Interviewer: The target is a DinB-like domain-containing protein: MKVMSDIPTLLERYRRGAELLAVVLTGVFGEEEEFALAPGKWSIRQIVAHLADAELVGAHRFRQVIAEDDPTLIAYDQDRWTANLDYARRKPKQSLETFRRIRAENYELLKALPETAFARAGNHSERGRVTLGELLEEYAGHAESHARRLQEIREEYKRAKGKK

The starting antibody Fv is: VH: EVQLVQSGAEVKKPGSSVKVSCKASGGTFTDYTISWVRQAPGQGLEWMGGINLMSFIINYAQKFQGRVTITADESTSTAYMELSSLRSEDTAVYYCARRELLIARTKEDDHSWGQGTLVTVSS VL: NFMLTQPHSVSESPGKTVTISCTRSSGSILVGAVYWYQQRPGSAPTTVIYRDTRRPSGVPDRFSGSIDSSSNSASLTISGLKTEDEADYYCQSSDLLYKYYVFGGGTKLTVL

Backbone model:
Amino acid sequence: MKVMSDIPTLLERYRRGAELLAVVLTGVFGEEEEFALAPGKWSIRQIVAHLADAELVGAHRFRQVIAEDDPTLIAYDQDRWTANLDYARRKPKQSLETFRRIRAENYELLKALPETAFARAGNHSERGRVTLGELLEEYAGHAESHARRLQEIREEYKRAKGKK
Amino acid sequence: EVQLVQSGAEVKKPGSSVKVSCKASGGTFTDYTISWVRQAPGQGLEWMGGINLMSFIINYAQKFQGRVTITADESTSTAYMELSSLRSEDTAVYYCARRELLIARTKEDDHSWGQGTLVTVSS
Amino acid sequence: NFMLTQPHSVSESPGKTVTISCTRSSGSILVGAVYWYQQRPGSAPTTVIYRDTRRPSGVPDRFSGSIDSSSNSASLTISGLKTEDEADYYCQSSDLLYKYYVFGGGTKLTVL
Repeated sequence: MKVMSDIPTLLERYRRGAELLAVVLTGVFGEEEEFALAPGKWSIRQIVAHLADAELVGAHRFRQVIAEDDPTLIAYDQDRWTANLDYARRKPKQSLETFRRIRAENYELLKALPETAFARAGNHSERGRVTLGELLEEYAGHAESHARRLQEIREEYKRAKGKK
Repeated sequence: EVQLVQSGAEVKKPGSSVKVSCKASGGTFTDYTISWVRQAPGQGLEWMGGINLMSFIINYAQKFQGRVTITADESTSTAYMELSSLRSEDTAVYYCARRELLIARTKEDDHSWGQGTLVTVSS
Repeated sequence: NFMLTQPHSVSESPGKTVTISCTRSSGSILVGAVYWYQQRPGSAPTTVIYRDTRRPSGVPDRFSGSIDSSSNSASLTISGLKTEDEADYYCQSSDLLYKYYVFGGGTKLTVL
């Protein structure tokens, strides 16, 4: 286990997600916040709001799996949350700060655990059994994936703005 | 119904390389992992490696470390597996298979396999 | 690394029930989700059970999966056997962080 364990590396990936997002979002303001790659795609504002709310859901799931035996982890509909929680009015700086604060608290919680704790599991209402290690892997990747999308949106914004 | 389409059969000489493609349709490409699995004639299934398309983390089976390279191209929704330094023992059907990630946006129950790509290594 | 051990072959009559075992050699069977694949001769595998107990759309409910942590094993149960169920069956599991996957050796099911 110890020779093959990447838990410390995974924890560092998770922690650095907030730094990655802060770098990618540096200088975003005004009409760039509303920019999306195409009609029907999420804008920068919506993506950052989504990241904050997804982290909130993750925070609850991590705590359930750590503290409870075989808890039920509730699925949610990201598109319905984007529409019905009015992400179009969320302030990206506030959303990013919410994400950063939640992730920092989650990181300290997870870092304190023995490696055996990452085999603890819950039951995802749509996907079945999931371990704490699997949750952490997917939440770390989630922030990385959105950071890449945000960078793509920003590059396209510069291109579109340059064309006038 | 088959949502992973692989490139066609190949005949190769020992010492050469082969690159098999796996084009995905349906769902969002980054919501999945793609695994590469081979099956030699009369033998069972053998995992070669895979890619998590959300994180782009790639893992290889120890047996193939150094000979296999897995890549993906999101713009074409295509994953690739390249096996180098081919030997006659590498003659097999090569499959790609995908699994849905837990926090993905899709609600589809998609656990599809490609149709397989026969690679024959002969002198 | 670990191994998954399956019986080499099983046989049973149409209408009966068969159970195929999948025993993990080291680490808990609960560490990685268990998948079951069916492969008919000349065809690509298809998934019949995912994440221990769940069935993909189109798989009959006579296919079921279970986990027995006390014997460190998973099982595929096929009730109401049909001749079309004659195939090779493979289990698969992984390490905790999905860095590697292991297939069982496969079980040939004969329906006589």

Designer: All structures and binding effects here are computed predictions, not measurements.

Interviewer: With each chain numbered sequentially, how does VH M54Y/F56Y/E100Y fare?

Designer: Predicted binding is much weaker. In the starting CDR-H2, VH M54 rests against target G141 and H142, and VH F56 against target R148, while VH E100 in CDR-H3 forms a salt bridge with target R127. The variant has no reliable pose, and the blame can't be apportioned. The start remains the incumbent.

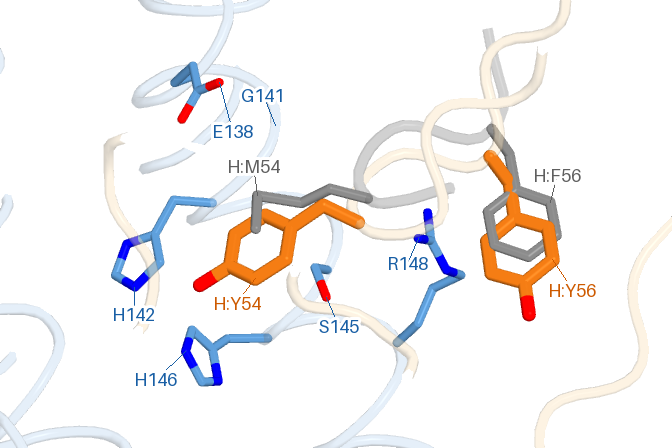
VH M54Y/F56Y near target G141, H142 and R148, with old side chains gray, new ones orange and target residues blue. Only one of the repeated predictions is pictured each time, with dashes for its possible hydrogen bonds; only those that persist from model to model count as bonds in the text.

Interviewer: What about VL Y98N, in CDR-L3?

Designer: It outperforms the start by a wide margin in silico and becomes the incumbent. Tyrosine both hydrogen-bonds to target E134 and presses against it; asparagine keeps only the hydrogen bond. A compact polar group may suit that carboxylate better than a bulky ring.

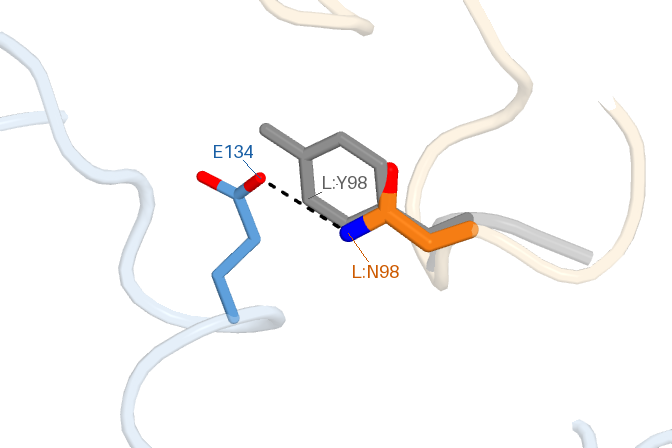
VL Y98N beside target E134.

Interviewer: And VH I103V, in CDR-H3?

Designer: Predicted binding is weaker, so isoleucine stays. Valine keeps the packing against target E138, Y139 and H142 and the backbone hydrogen bond to E138. It even adds one to target Q78, while VH K107 gains a salt bridge to target E126. Those contacts don't explain the decline, though a shorter side chain may fill the space less well.

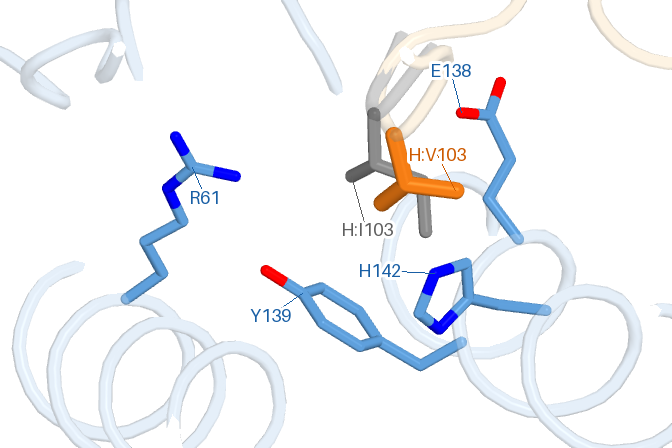
VH I103V among target E138, Y139 and H142.

Interviewer: What does VH M54Y do alone?

Designer: It underperforms badly in silico and is dropped. Like methionine, tyrosine lies against target G141 and H142, and it adds contact with target S145 and a backbone hydrogen bond to target R148. The contacts give no clear reason for the loss; perhaps a rigid ring fits this helix less comfortably than a flexible chain.

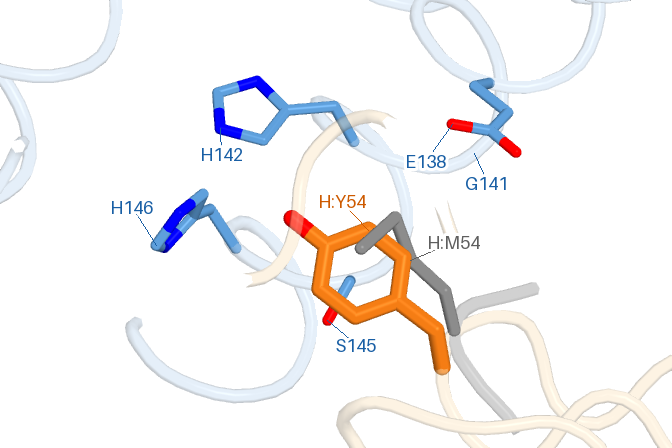
VH M54Y beside target G141, H142 and S145.

Interviewer: How about its neighbor, VH S55Y?

Designer: Predicted binding is far weaker, and serine stays. Serine only grazes target R13, E137, G141 and E144, and with tyrosine the antibody can't be placed reliably. There may be too little room for a ring.

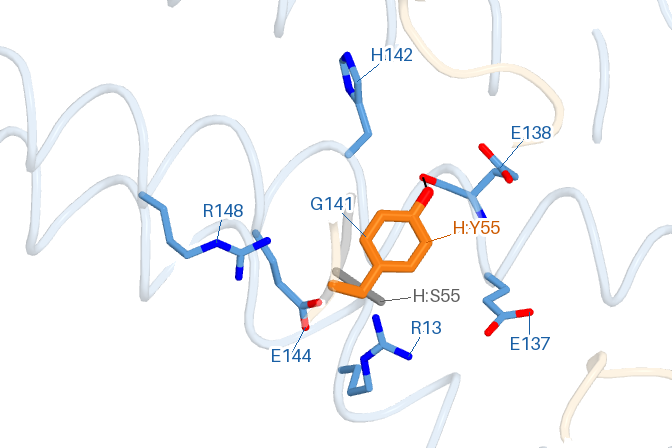
VH S55Y near target R13, E137, G141 and E144.

Interviewer: What happens with VL L97F, in CDR-L3?

Designer: It underperforms the incumbent in silico and isn't kept. Both side chains touch target D6, I7, L10 and G133, but VH F56 loses its contact with target R148. The larger residue might shift how the antibody sits.

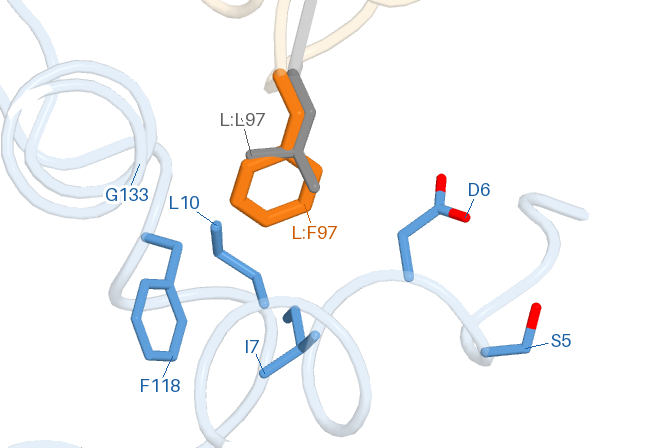
VL L97F among target D6, I7, L10 and G133.

Interviewer: And VH R105T together with VL L96I?

Designer: Predicted binding is much weaker, so neither carries forward. VH R105 in CDR-H3 lies against target W42 and Q78 and forms a salt bridge with target D79. VL L96 in CDR-L3 nestles against target F118, A119 and T131. The variant yields no dependable pose; lost charge, altered branching or both could be responsible.

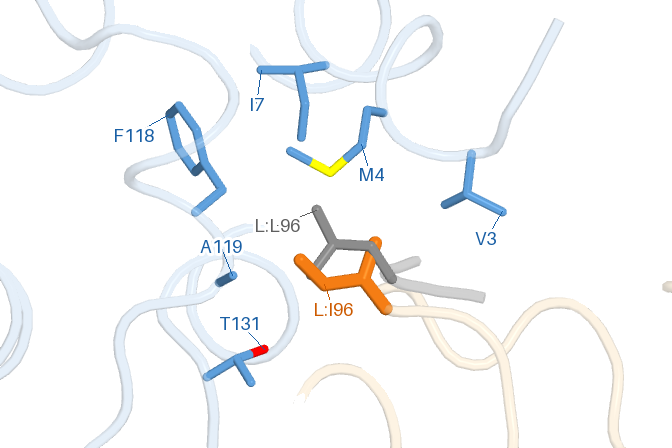
VL L96I near target F118, A119 and T131.

Interviewer: How does VH F56R/E108Q compare?

Designer: Predicted binding is stronger, making this the incumbent. Arginine lies against target R148 as phenylalanine does, despite bringing like charges together. In CDR-H3, VH E108 only brushes target R127, and glutamine has no lasting contact. Arginines can stack, which may make the pairing tolerable, but the contacts don't explain the gain, and neither mutation can be credited alone.

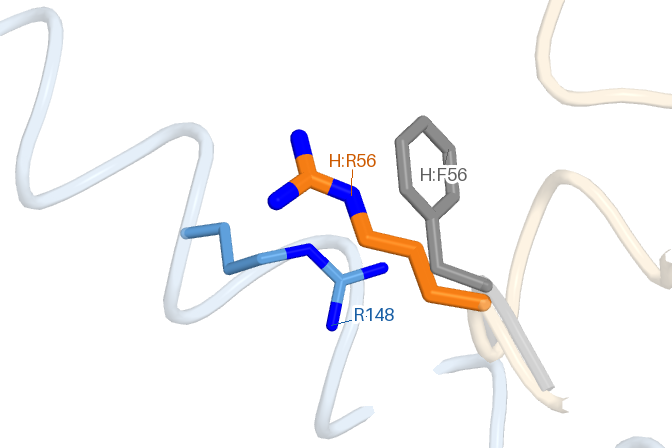
VH F56R beside target R148.

Interviewer: What about VH R56E/L101R with VL L96V?

Designer: It underperforms heavily in silico and is set aside. In the incumbent, VH R56 meets target R148, VH L101 meets target E138, and VL L96 covers the patch around target F118. Although the new charges look complementary on paper, no trustworthy pose emerges, and the cause stays unresolved.

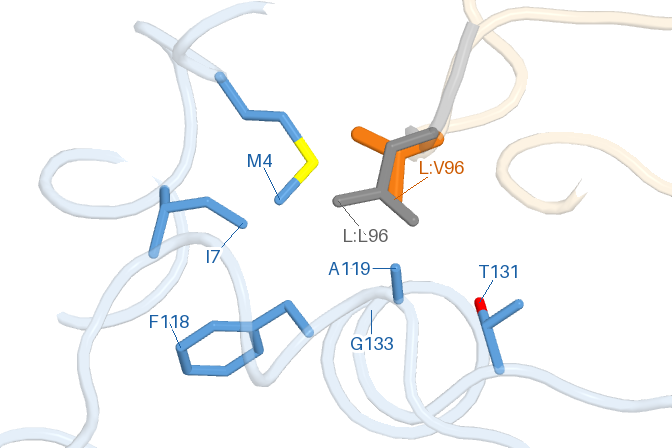
VL L96V near target F118, A119 and T131.

Interviewer: And VH L101N, in CDR-H3?

Designer: Predicted binding is far weaker, so leucine remains. Asparagine preserves the contact with target E138 and the backbone hydrogen bond to target R127. Elsewhere CDR-H2 gains hydrogen bonds, but the losses include the salt bridge from framework VH E74 to target R149 and the backbone bond from VH I103 to target Q78. Leucine's nonpolar bulk may help seat the loop.

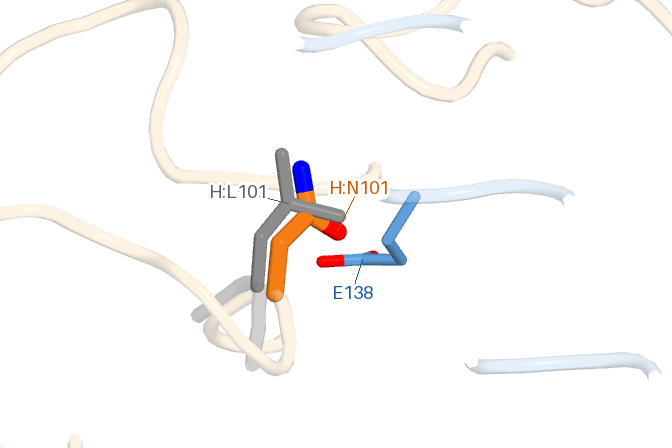
VH L101N beside target E138.

Interviewer: What comes of VH R56G/R105S?

Designer: It falls far below the incumbent in silico and is discarded. Glycine scarcely reaches target R148. Serine only skims target Q78, giving up arginine's contact with target W42 and its salt bridge to target D79. Removing either long side chain could plausibly be costly.

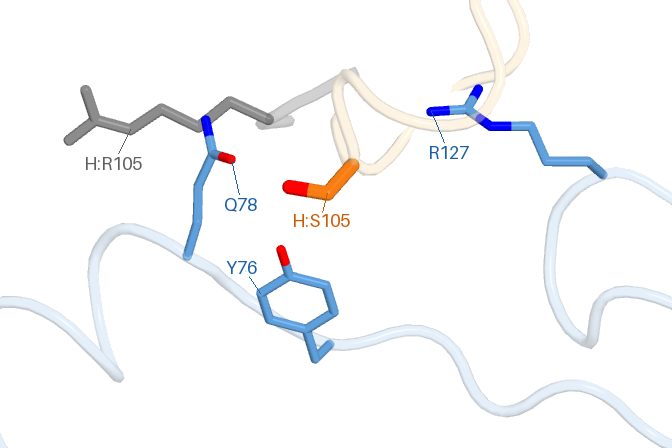
VH R105S near target Y76, Q78 and R127, with the old binder laid onto the new pose.

Interviewer: How does VH M54Y behave on the current incumbent?

Designer: Again predicted binding is much weaker, and methionine stays. It sits against target G141 and H142, its backbone bonded to target R148, whereas the tyrosine variant finds no reliable placement. Having arginine at VH 56 doesn't rescue the ring.

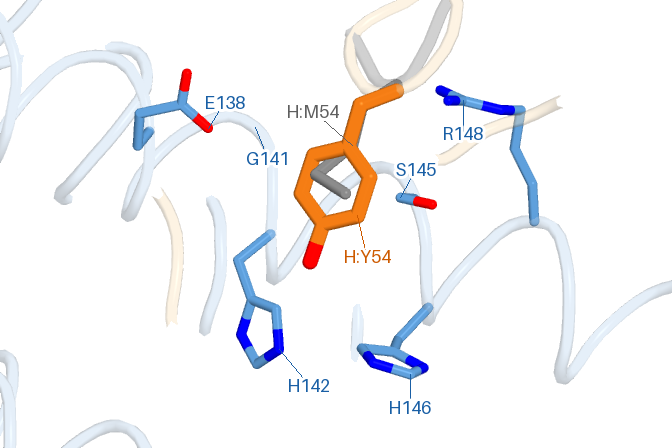
VH M54Y near target G141, H142 and R148.

Interviewer: And a smaller residue there, VH M54T?

Designer: That also underperforms severely in silico and is dropped. Threonine retains the backbone bond to target R148 but loses the packing against target G141 and H142, and VH E100 loses its salt bridge to target R127. Taken with tyrosine, this suggests the position needs both reach and flexibility.

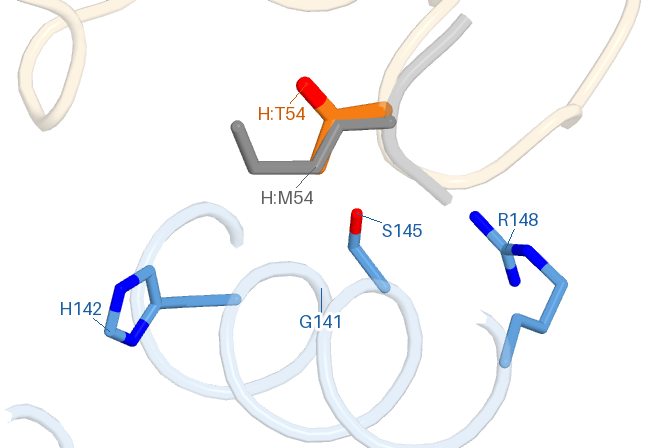
VH M54T near target G141, H142 and R148.

Interviewer: What about VH L102P with VL D52Y/R54N?

Designer: Predicted binding is far weaker, so the incumbent stands. VH L102 in CDR-H3 touches target H124, R127, V130, L135 and E138. Proline packs against only E138 and, having no amide hydrogen, loses the backbone bond to it. In CDR-L2, VL D52 hardly reaches the target, while tyrosine meets target T131 and E134. VL N54 trades arginine's hydrogen bonds to the backbone of target H124 and S125 for one to target R129. The whole pose changes, so proline is only a suspect.

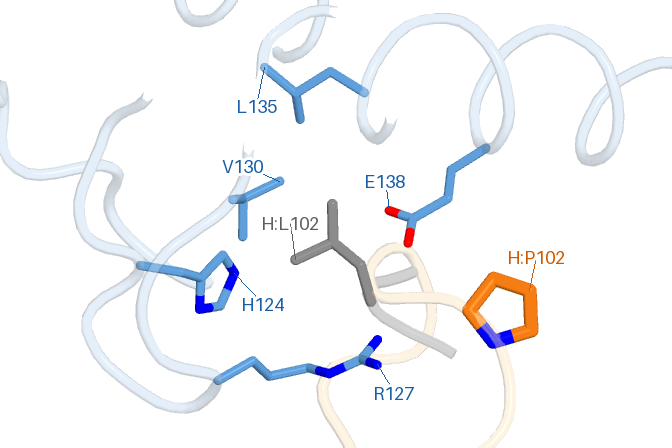
VH L102P among target H124, R127, V130, L135 and E138.

Interviewer: And VH I103L/Q108K/D109N, all in CDR-H3?

Designer: It outperforms the incumbent in silico and replaces it. Leucine keeps isoleucine's contacts with target Q78, E138, Y139 and H142. The other two positions, previously without steady contacts, now engage: VH K108 makes a backbone hydrogen bond to target R127, and VH N109 bonds to R127 and the backbone of target E126. VH A104 and T106 add backbone bonds to target R127, and VH K107 trades contact with it for a salt bridge to target E126. This network may account for the gain, though no mutation is isolated.

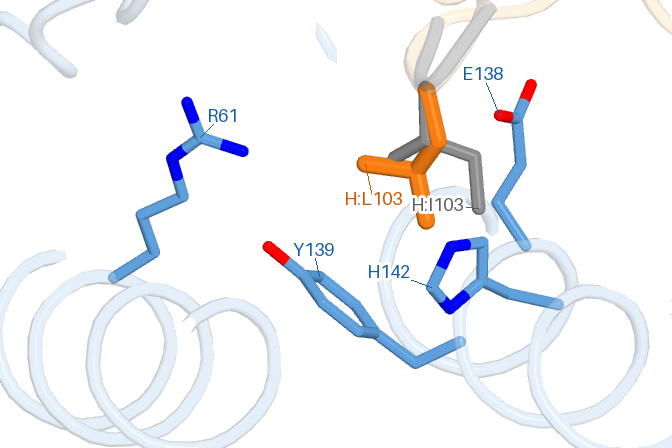
VH I103L among target E138, Y139 and H142.

Interviewer: Which design is best overall?

Designer: That one, carrying VH F56R/I103L/E108K/D109N and VL Y98N relative to the start. Its predicted binding is much stronger than the start's, and its interface is modelled with confidence. Its sequence is: VH: EVQLVQSGAEVKKPGSSVKVSCKASGGTFTDYTISWVRQAPGQGLEWMGGINLMSRIINYAQKFQGRVTITADESTSTAYMELSSLRSEDTAVYYCARRELLLARTKKNDHSWGQGTLVTVSS VL: NFMLTQPHSVSESPGKTVTISCTRSSGSILVGAVYWYQQRPGSAPTTVIYRDTRRPSGVPDRFSGSIDSSSNSASLTISGLKTEDEADYYCQSSDLLNKYYVFGGGTKLTVL

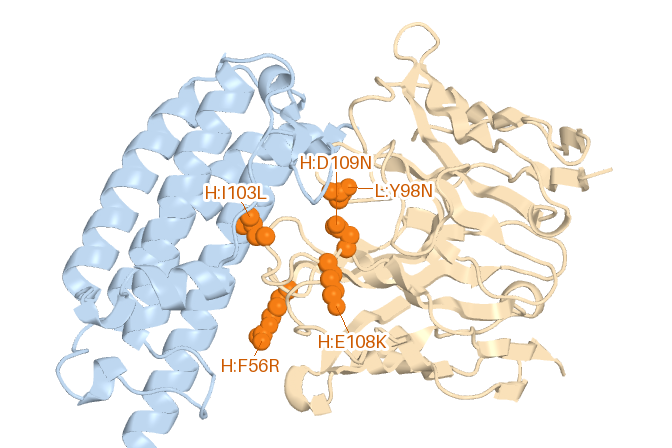
The final complex, with the target pale blue, the binder pale orange and side chains that differ from the start as orange spheres.

Interviewer: So what does this target want from a binder?

Designer: The predictions favor leucines at VH 101 to 103 against the target helix around E138, with polar CDR-H3 groups gripping target E126 and R127. They favor flexible methionine at VH 54, small serine at VH 55, leucines at VL 96 and 97 for the patch around target I7 and F118, and compact asparagine at VL 98 facing target E134. The best design also keeps long arginines at VH 56 and 105, beside target R148 and D79 respectively.

They argue against aromatic rings at VH 54 and 55 or VL 97 and 98, shorter side chains at VH 54 or 103, and a polar one at VH 101. Proline at VH 102 and small residues at VH 105 look risky too, though they appear only alongside other mutations.